Biochemist: Which surface of the target does this minibinder cover? The target is a bacterial response regulator, and the binder has 94 residues.

Target sequence: MSSRILVVDDEPLILSSIERALERVGYDVVTVSDRKGFFSAMDGGGFSLVILDLHLNDLSMEEIISATKEKSPEAGFLVISGSDSVDDLPYIQKPFMIKELRARVKEILNERS

Starting binder: MSAEEELKERIKKAKKVIKKANKLVKEKKVDEDIMFDLSNAGLALLKALKKYKKQGKPDKKLIKKARKLEKEAFALHFRLQEAMEAVEEEKKKR

The two are predicted to dock like this:
Amino acid sequence: MSSRILVVDDEPLILSSIERALERVGYDVVTVSDRKGFFSAMDGGGFSLVILDLHLNDLSMEEIISATKEKSPEAGFLVISGSDSVDDLPYIQKPFMIKELRARVKEILNERS
Amino acid sequence: MSAEEELKERIKKAKKVIKKANKLVKEKKVDEDIMFDLSNAGLALLKALKKYKKQGKPDKKLIKKARKLEKEAFALHFRLQEAMEAVEEEKKKR
């Protein structure tokens, strides 16, 4: 079974691009763009990684982390960050190359296996 | 220059770069210059936006505009990378 990854971002082009980039290397990717979509997807659980944008309009990072720890406790996190570091979570800084994204995801998933 | 004036300048520059990038994407033309321009435009917007939000009573409408443009620049940058990746894969298939 391939690792299942949830991607949370309110920009549709970002979601589709990350989905394609990760699916091309064998991951099962679910994308959500808003609060309702996130909680609906997370209710089912079963994620190995949650990728999230630091700046979302209707959903805080704290809410994402809390719900994930409750519904999918084995999942790791990867924060897409603009200019700020994220203290306690793995992050990837925008702008990033697709190869950097794939390498970072692989690294996080291997550390948790 | 004030934080507001700087942000408005970066919005103007980002719109220009995004418009050029959209045209190149539509024409399936990719080059490293536009990738660099998008990267710079997005980073400049983020920096100016952070500074603007810290000073005075920022206009929520201006913040929304800047955030949308930053996300558009990042999305186009990523999409052009996909196009470049596809070209590189074609060259490796002989």

Structural biologist: It covers a largely hydrophobic groove between the target helix carrying Ile14 and the stretch from Lys94 to Leu101. The target's Asp9, Asp10 and Asp53 lie at one end, and Arg20, Arg24 and Arg102 at the other. Binder helix 3 runs along the groove, with helix 2 beside it. All the structures and binding effects we discuss are computed, not measured. Each variant is compared with the reference, the best design so far.

Biochemist: What do the substitutions L46F and A75D do to binding?

Structural biologist: They greatly weaken predicted binding. In the reference, binder Leu46 on helix 2 rests against target Gly82, and Ala75 on helix 3 against target Leu13 and Ile14. The variant cannot be placed reliably. Extra bulk or a charge among hydrophobic groups could be responsible.

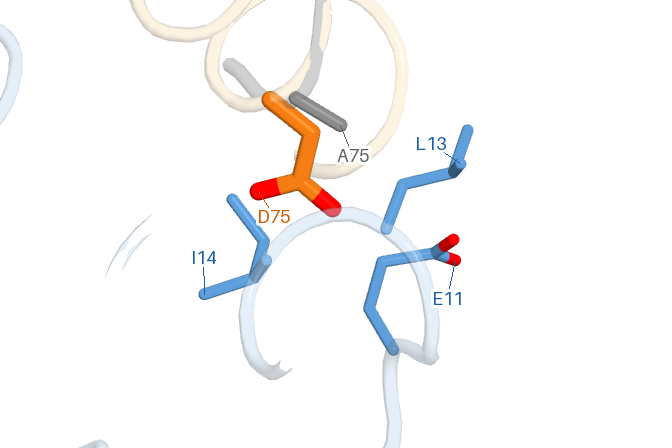
A75D laid onto the earlier pose, with the old side chain gray, the new one orange, and target Glu11, Leu13 and Ile14 blue. Dashes in these pictures mark polar contacts in a single prediction; the discussion ignores those that don't recur across predictions.

Biochemist: So if I introduce E70D and E82D, does binding go down?

Structural biologist: Yes, it is predicted to drop sharply, leaving no dependable binding mode. Binder Glu70 forms a salt bridge with target Lys94, and Glu82 with target Arg20. Aspartate keeps the charge but is one carbon shorter, so reach may matter at either site.

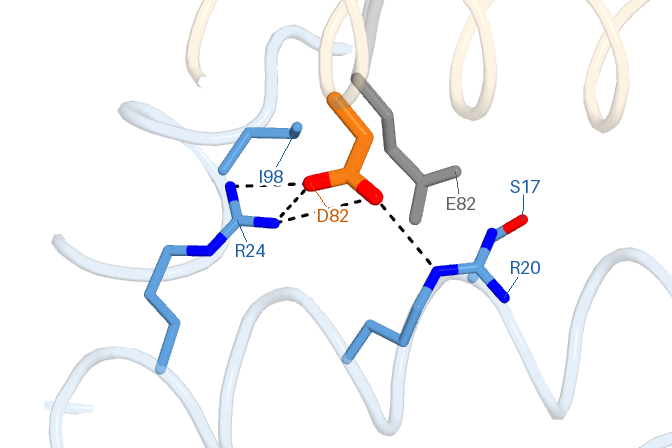
E82D with target Ser17, Arg20, Arg24 and Ile98.

Biochemist: Does E72Q make the binder bind better?

Structural biologist: Yes, predicted binding rises greatly, and this becomes the reference. Binder Glu72 has no stable contact, while Gln72 just grazes target Glu11. The binder's Ala75, Leu76 and Phe78 gain contacts with target Glu11, Leu13 and Ile14, respectively, though its Phe74 leaves target Ile14 and Phe96. Removing a negative charge near the acidic patch plausibly eases repulsion.

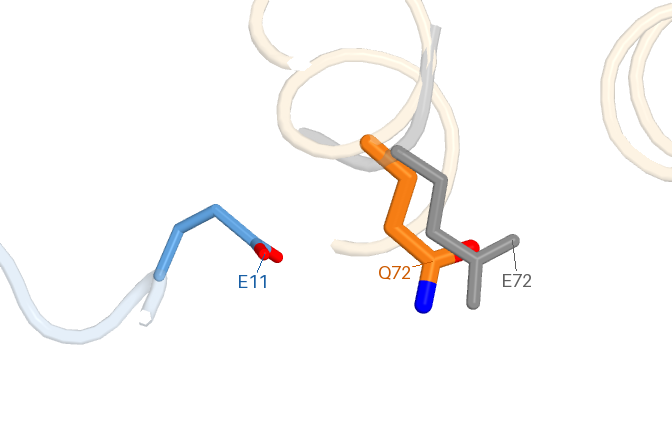
E72Q with target Glu11.

Biochemist: With Gln72 carried forward, what does A86E do?

Structural biologist: Nothing notable; computed binding holds steady. Binder Ala86 only brushes target Arg24, whereas Glu86 forms a salt bridge with it. The cost of taking water away from those charges may cancel the gain. Ala86 stays.

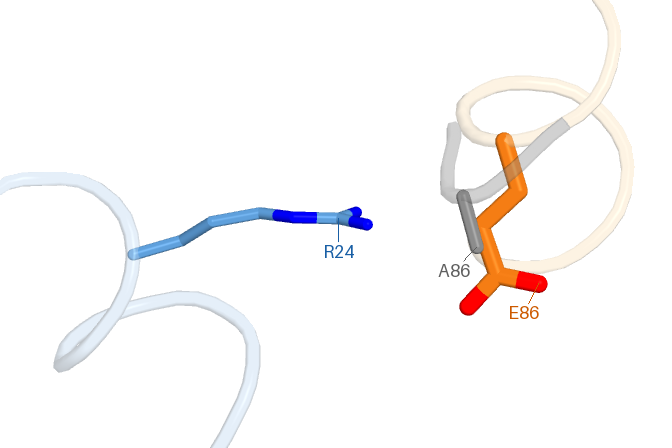
A86E with target Arg24.

Biochemist: If I introduce F78L, does binding go down?

Structural biologist: No, it holds about level in the prediction. Binder Phe78 fills the groove among target Ile14, Ser17, Ile18, Ala21, Phe96, Ile98 and Leu101. The smaller leucine keeps only Ile14, Ser17 and Phe96, but binder Phe74 regains target Ile14 and Phe96, which may compensate. The reference keeps Phe78.

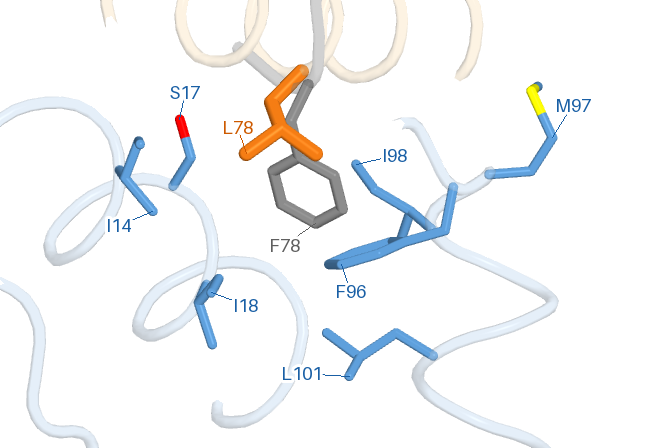
F78L with target Ile14, Ser17, Ile18, Phe96, Ile98 and Leu101.

Biochemist: Do F74V and E85F together improve binding?

Structural biologist: No, predicted binding is far worse, and no convincing complex emerges. Binder Phe74 normally lies against target Lys94 and Pro95, while Glu85 pairs with target Arg24 and Arg102. Valine offers less surface and phenylalanine cannot form salt bridges, so either could hurt.

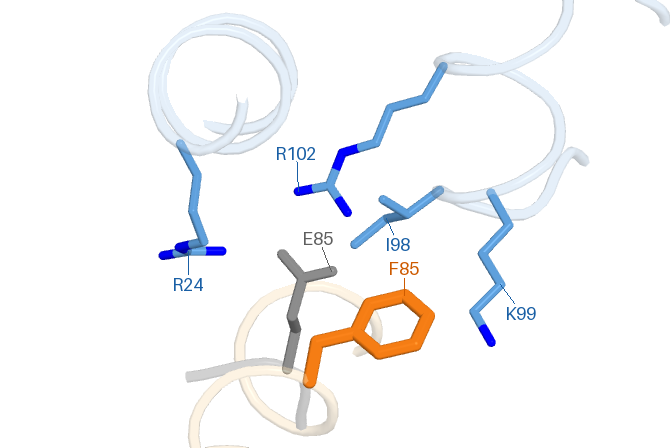
E85F laid onto the earlier pose, with target Arg24, Ile98, Lys99 and Arg102.

Biochemist: What do L76M and F78I do?

Structural biologist: They weaken modelled binding. Binder Met76 loses leucine's contact with target Leu13, and Ile78 reaches only target Ser17, Phe96 and Ile98. Since leucine is tolerated at 78, smaller size alone is an unlikely explanation; isoleucine's branching or the loss at 76 may matter.

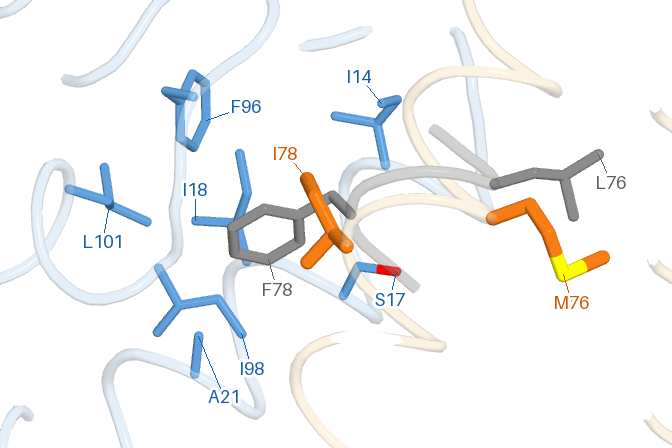
F78I and L76M with target Ile14, Ser17, Phe96 and Ile98.

Biochemist: So with F74M, does binding drop?

Structural biologist: Yes, steeply, according to the prediction. Binder Met74 keeps target Lys94 and trades Pro95 for Ile14 and Phe96. Meanwhile, binder Lys71 loses its hydrogen bond to the backbone of target His55, and binder Ala75 loses target Glu11 and Ile14. The rigid ring may help seat this part of the helix.

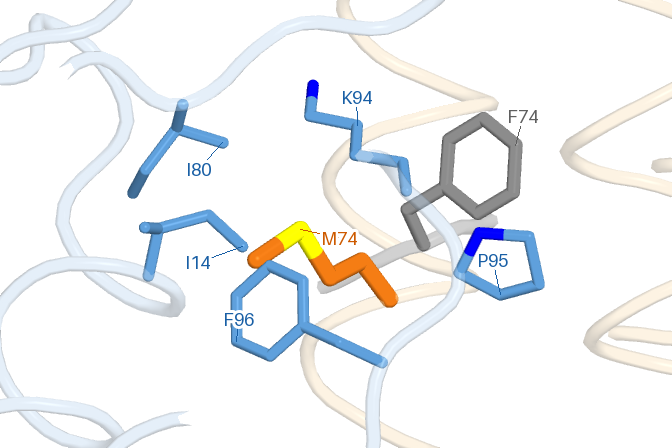
F74M with target Ile14, Ile80, Lys94, Pro95 and Phe96.

Biochemist: Quick question: does E70Q help binding?

Structural biologist: No, the variant is predicted to bind worse. Binder Glu70's salt bridge to target Lys94 disappears, and Gln70 finds no lasting partner. Binder Ser39 also leaves target Pro95. Glutamine is about as long as glutamate, which suggests that the charge matters.

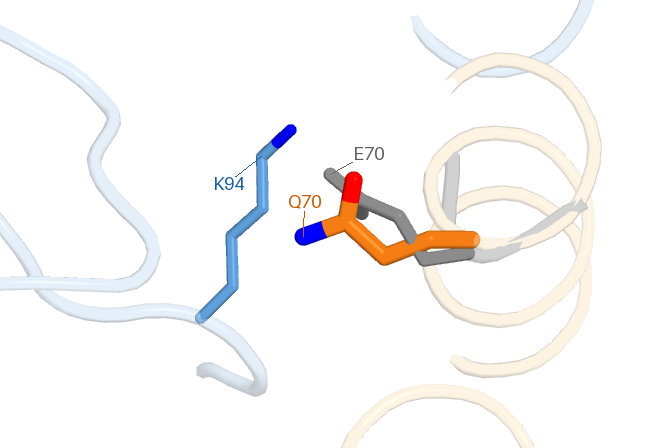
E70Q with target Lys94.

Biochemist: What does H77P do to binding?

Structural biologist: It weakens predicted binding severely, and the binder's placement becomes uncertain. Binder His77 only skims target Pro95, Phe96 and Met97, but it sits within helix 3. Proline lacks the backbone hydrogen-bond donor a helix needs and probably distorts it.

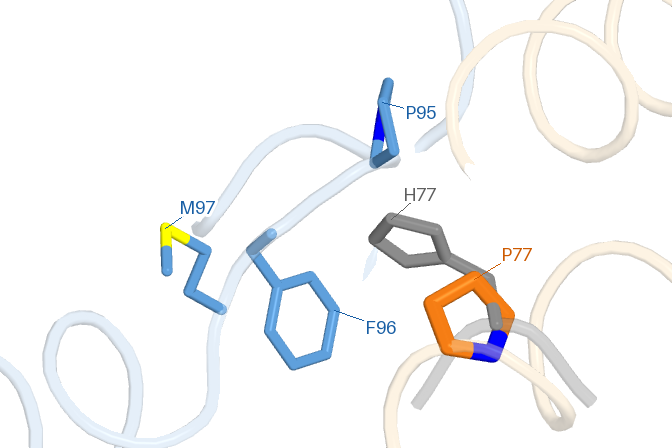
H77P with target Pro95, Phe96 and Met97.

Biochemist: If I introduce F78Y, does binding go down?

Structural biologist: Yes, computed binding falls a long way. Unlike phenylalanine, binder Tyr78 touches target Pro95 and misses Ile18, Ala21 and Leu101. Helix 2 also loses some contacts while gaining another. The hydroxyl may be hard to accommodate in the hydrophobic groove in this design.

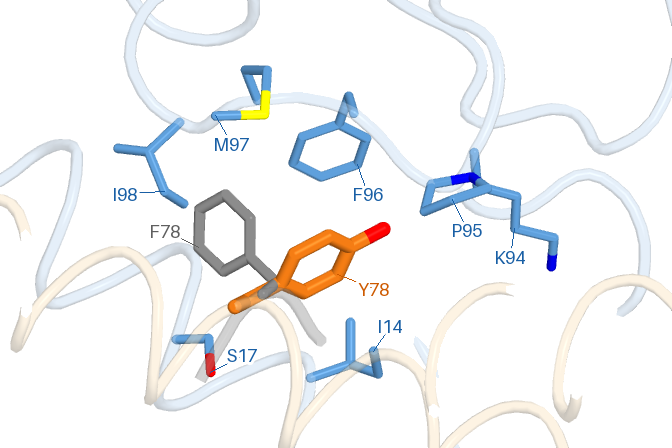
F78Y with target Ile14, Ser17, Pro95, Phe96 and Ile98.

Biochemist: Do K71L and E82R make it bind better?

Structural biologist: No, expected binding is much worse, with no trustworthy arrangement of the complex. In the reference, binder Lys71 pairs with target Asp10 and Asp53, and Glu82 with target Arg20 and Arg24. Leucine removes a complementary charge and arginine brings a repelling one; their effects cannot be separated here.

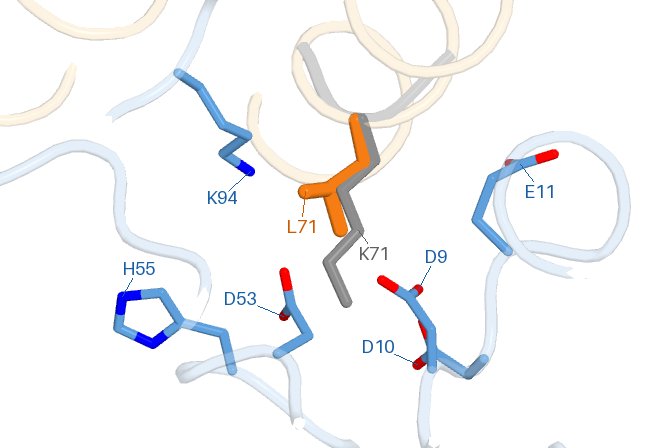
K71L laid onto the earlier pose, with target Asp9, Asp10, Asp53 and His55.

Biochemist: What does R79Q do?

Structural biologist: It strongly weakens predicted binding. Binder Arg79 leans on target Leu13, despite the like charge of target Arg20 nearby. Gln79 makes only glancing contact with target Leu13 and Ser17, and binder Leu76 loses Leu13 too. Arginine's long side chain seems worth any repulsion.

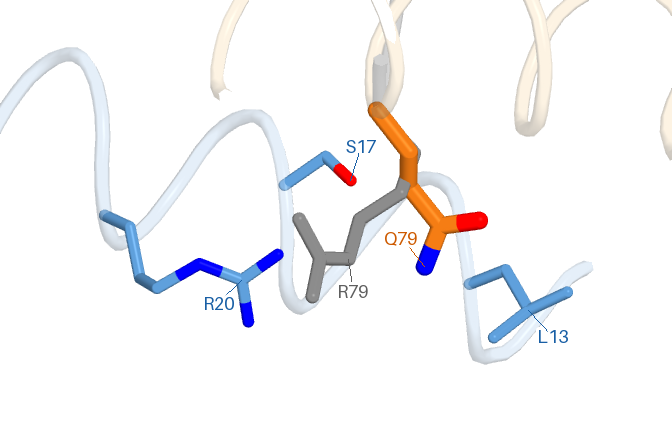
R79Q with target Leu13, Ser17 and Arg20.

Biochemist: If I combine L46Y and H77A, does binding fall?

Structural biologist: Yes, predicted binding falls drastically, and the binder has no well-defined position. Tyrosine may crowd target Gly82, where binder Leu46 fits, while alanine removes the binder's His77 ring from beside target Pro95 to Met97. Neither can be blamed alone.

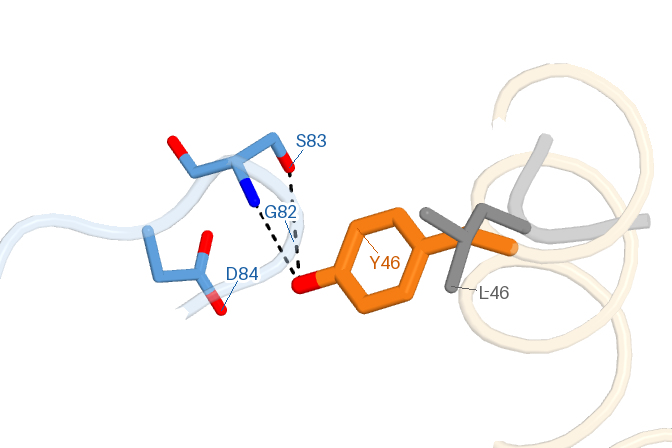
L46Y with target Gly82, Ser83 and Asp84.

Biochemist: Is binding any better with L76V and R79D?

Structural biologist: No, it is computed to be far worse, without a reliable bound structure. Both original binder residues cover target Leu13. Shorter side chains could leave it exposed, and both replacements are poorer helix formers.

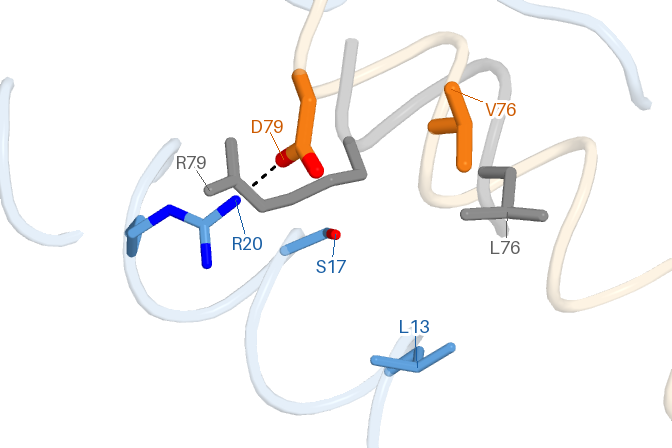
R79D and L76V with target Leu13, Ser17 and Arg20.

Biochemist: What do E82L and A83I do to binding?

Structural biologist: They strengthen predicted binding, and both join Gln72 in the reference. Binder Leu82 gives up glutamate's salt bridges to target Arg20 and Arg24 and nestles against Ser17, Arg20, Ala21 and Ile98. Binder Arg79 gains hydrogen bonds to target Ser16 and Ser17. Position 83 has no persistent contact before or after, so hydrophobic packing at 82 is a plausible explanation, but no variant isolates it.

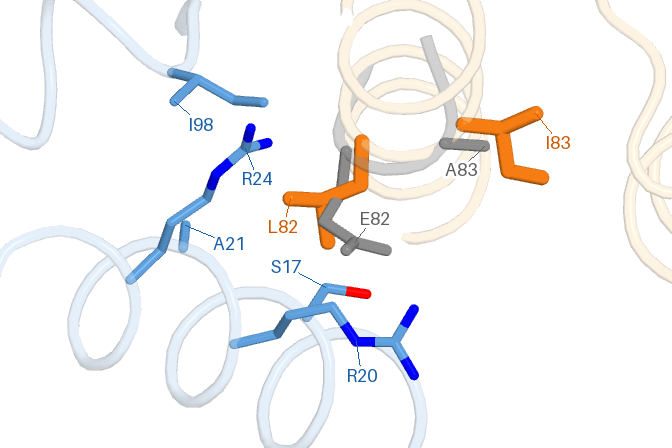
E82L and A83I with target Ser17, Arg20, Ala21, Arg24 and Ile98.

Biochemist: If I now introduce A75G and F78Y, does binding go down?

Structural biologist: No, modelled binding holds steady, and the reference stays. Binder Gly75 only brushes target Leu13, Ile14 and Ser17, losing alanine's firmer contact, and Tyr78 meets just target Ile14, Pro95 and Phe96. Binder Leu46 gains target Lys94, and Lys71 gains target Ile14, but the contacts don't readily explain the tolerance.

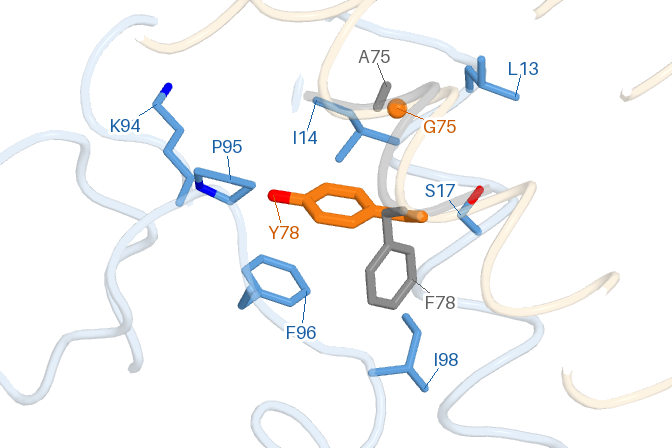
F78Y and A75G with target Leu13, Ile14, Ser17, Pro95 and Phe96.

Biochemist: Does K15E with F78Y improve binding?

Structural biologist: No, predicted binding is worse. Binder position 15, on helix 1, makes no sustained target contact with either side chain. Binder Tyr78 sits against target Pro95, Phe96 and Ile98, giving up phenylalanine's contacts with the helix across the groove.

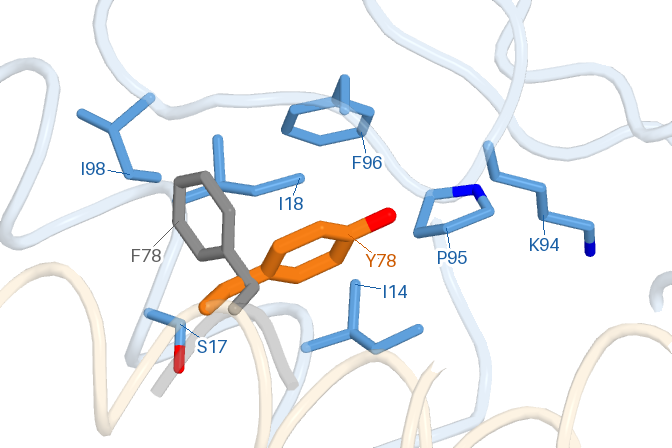
F78Y with target Ile14, Ser17, Ile18, Pro95, Phe96 and Ile98.

Biochemist: What does F78Y alone do to this reference?

Structural biologist: It weakens predicted binding, so a loss does not require K15E. Binder Tyr78 gains target Pro95 but loses Ser17, Ile18, Ala21 and Leu101, and binder Arg79 leaves target Leu13. By comparison, Gly75 appears to offset tyrosine's cost, perhaps by giving the helix room to adjust.

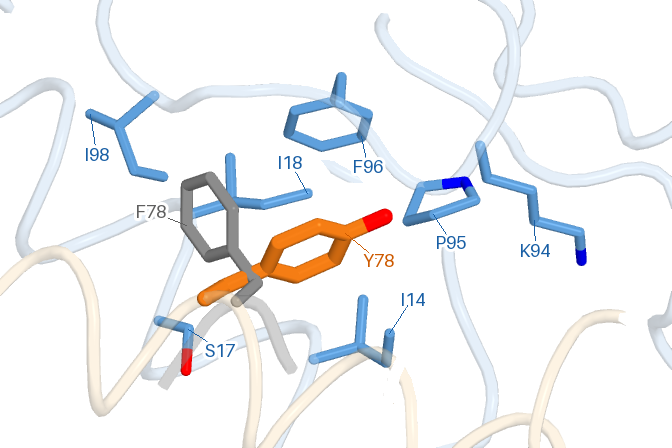
F78Y with target Ile14, Ser17, Ile18, Lys94, Pro95 and Phe96.

Biochemist: Which design is best overall?

Structural biologist: The one carrying E72Q, E82L and A83I. It is predicted to bind far better than the starting design, and its interface is modelled with confidence.

Final binder: MSAEEELKERIKKAKKVIKKANKLVKEKKVDEDIMFDLSNAGLALLKALKKYKKQGKPDKKLIKKARKLEKQAFALHFRLQLIMEAVEEEKKKR

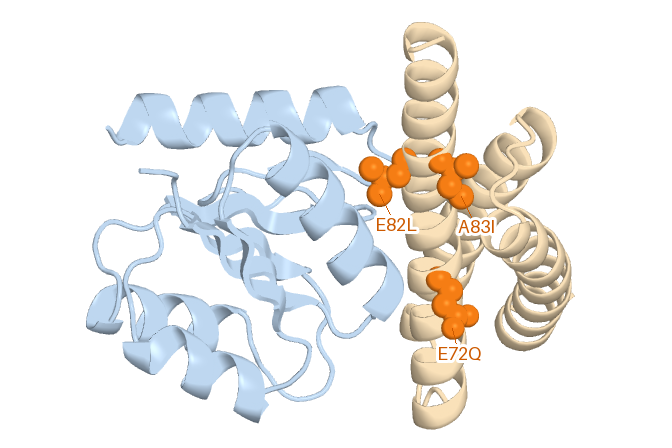
The final complex, with the target pale blue, the binder pale orange and the side chains that differ from the start as orange spheres.

Biochemist: So what does this target want from a binder?

Structural biologist: The predictions favor an unbroken helix with a hydrophobic face along the groove. On the binder, that means phenylalanine at 74, a small residue at 75, phenylalanine or leucine at 78, and Leu82 together with Ile83. Binder Leu76 and the long Arg79 cover target Leu13.

Around that core, they favor binder Glu70 opposite target Lys94 and neutral Gln72 beside target Glu11. The best design also keeps Lys71 at the target's aspartates, Glu85 at its arginines and Gln81 hydrogen-bonded to its backbone, though none of these is tested alone. An added salt bridge from binder position 86 brings no clear predicted gain.

The predictions argue against proline at 77, methionine at 74, glutamine at 70 or 79, and tyrosine at 78 unless Gly75 accompanies it. Aromatic bulk at 46, aspartate at 75 and arginine at 82 also look risky, although that evidence comes only from paired substitutions.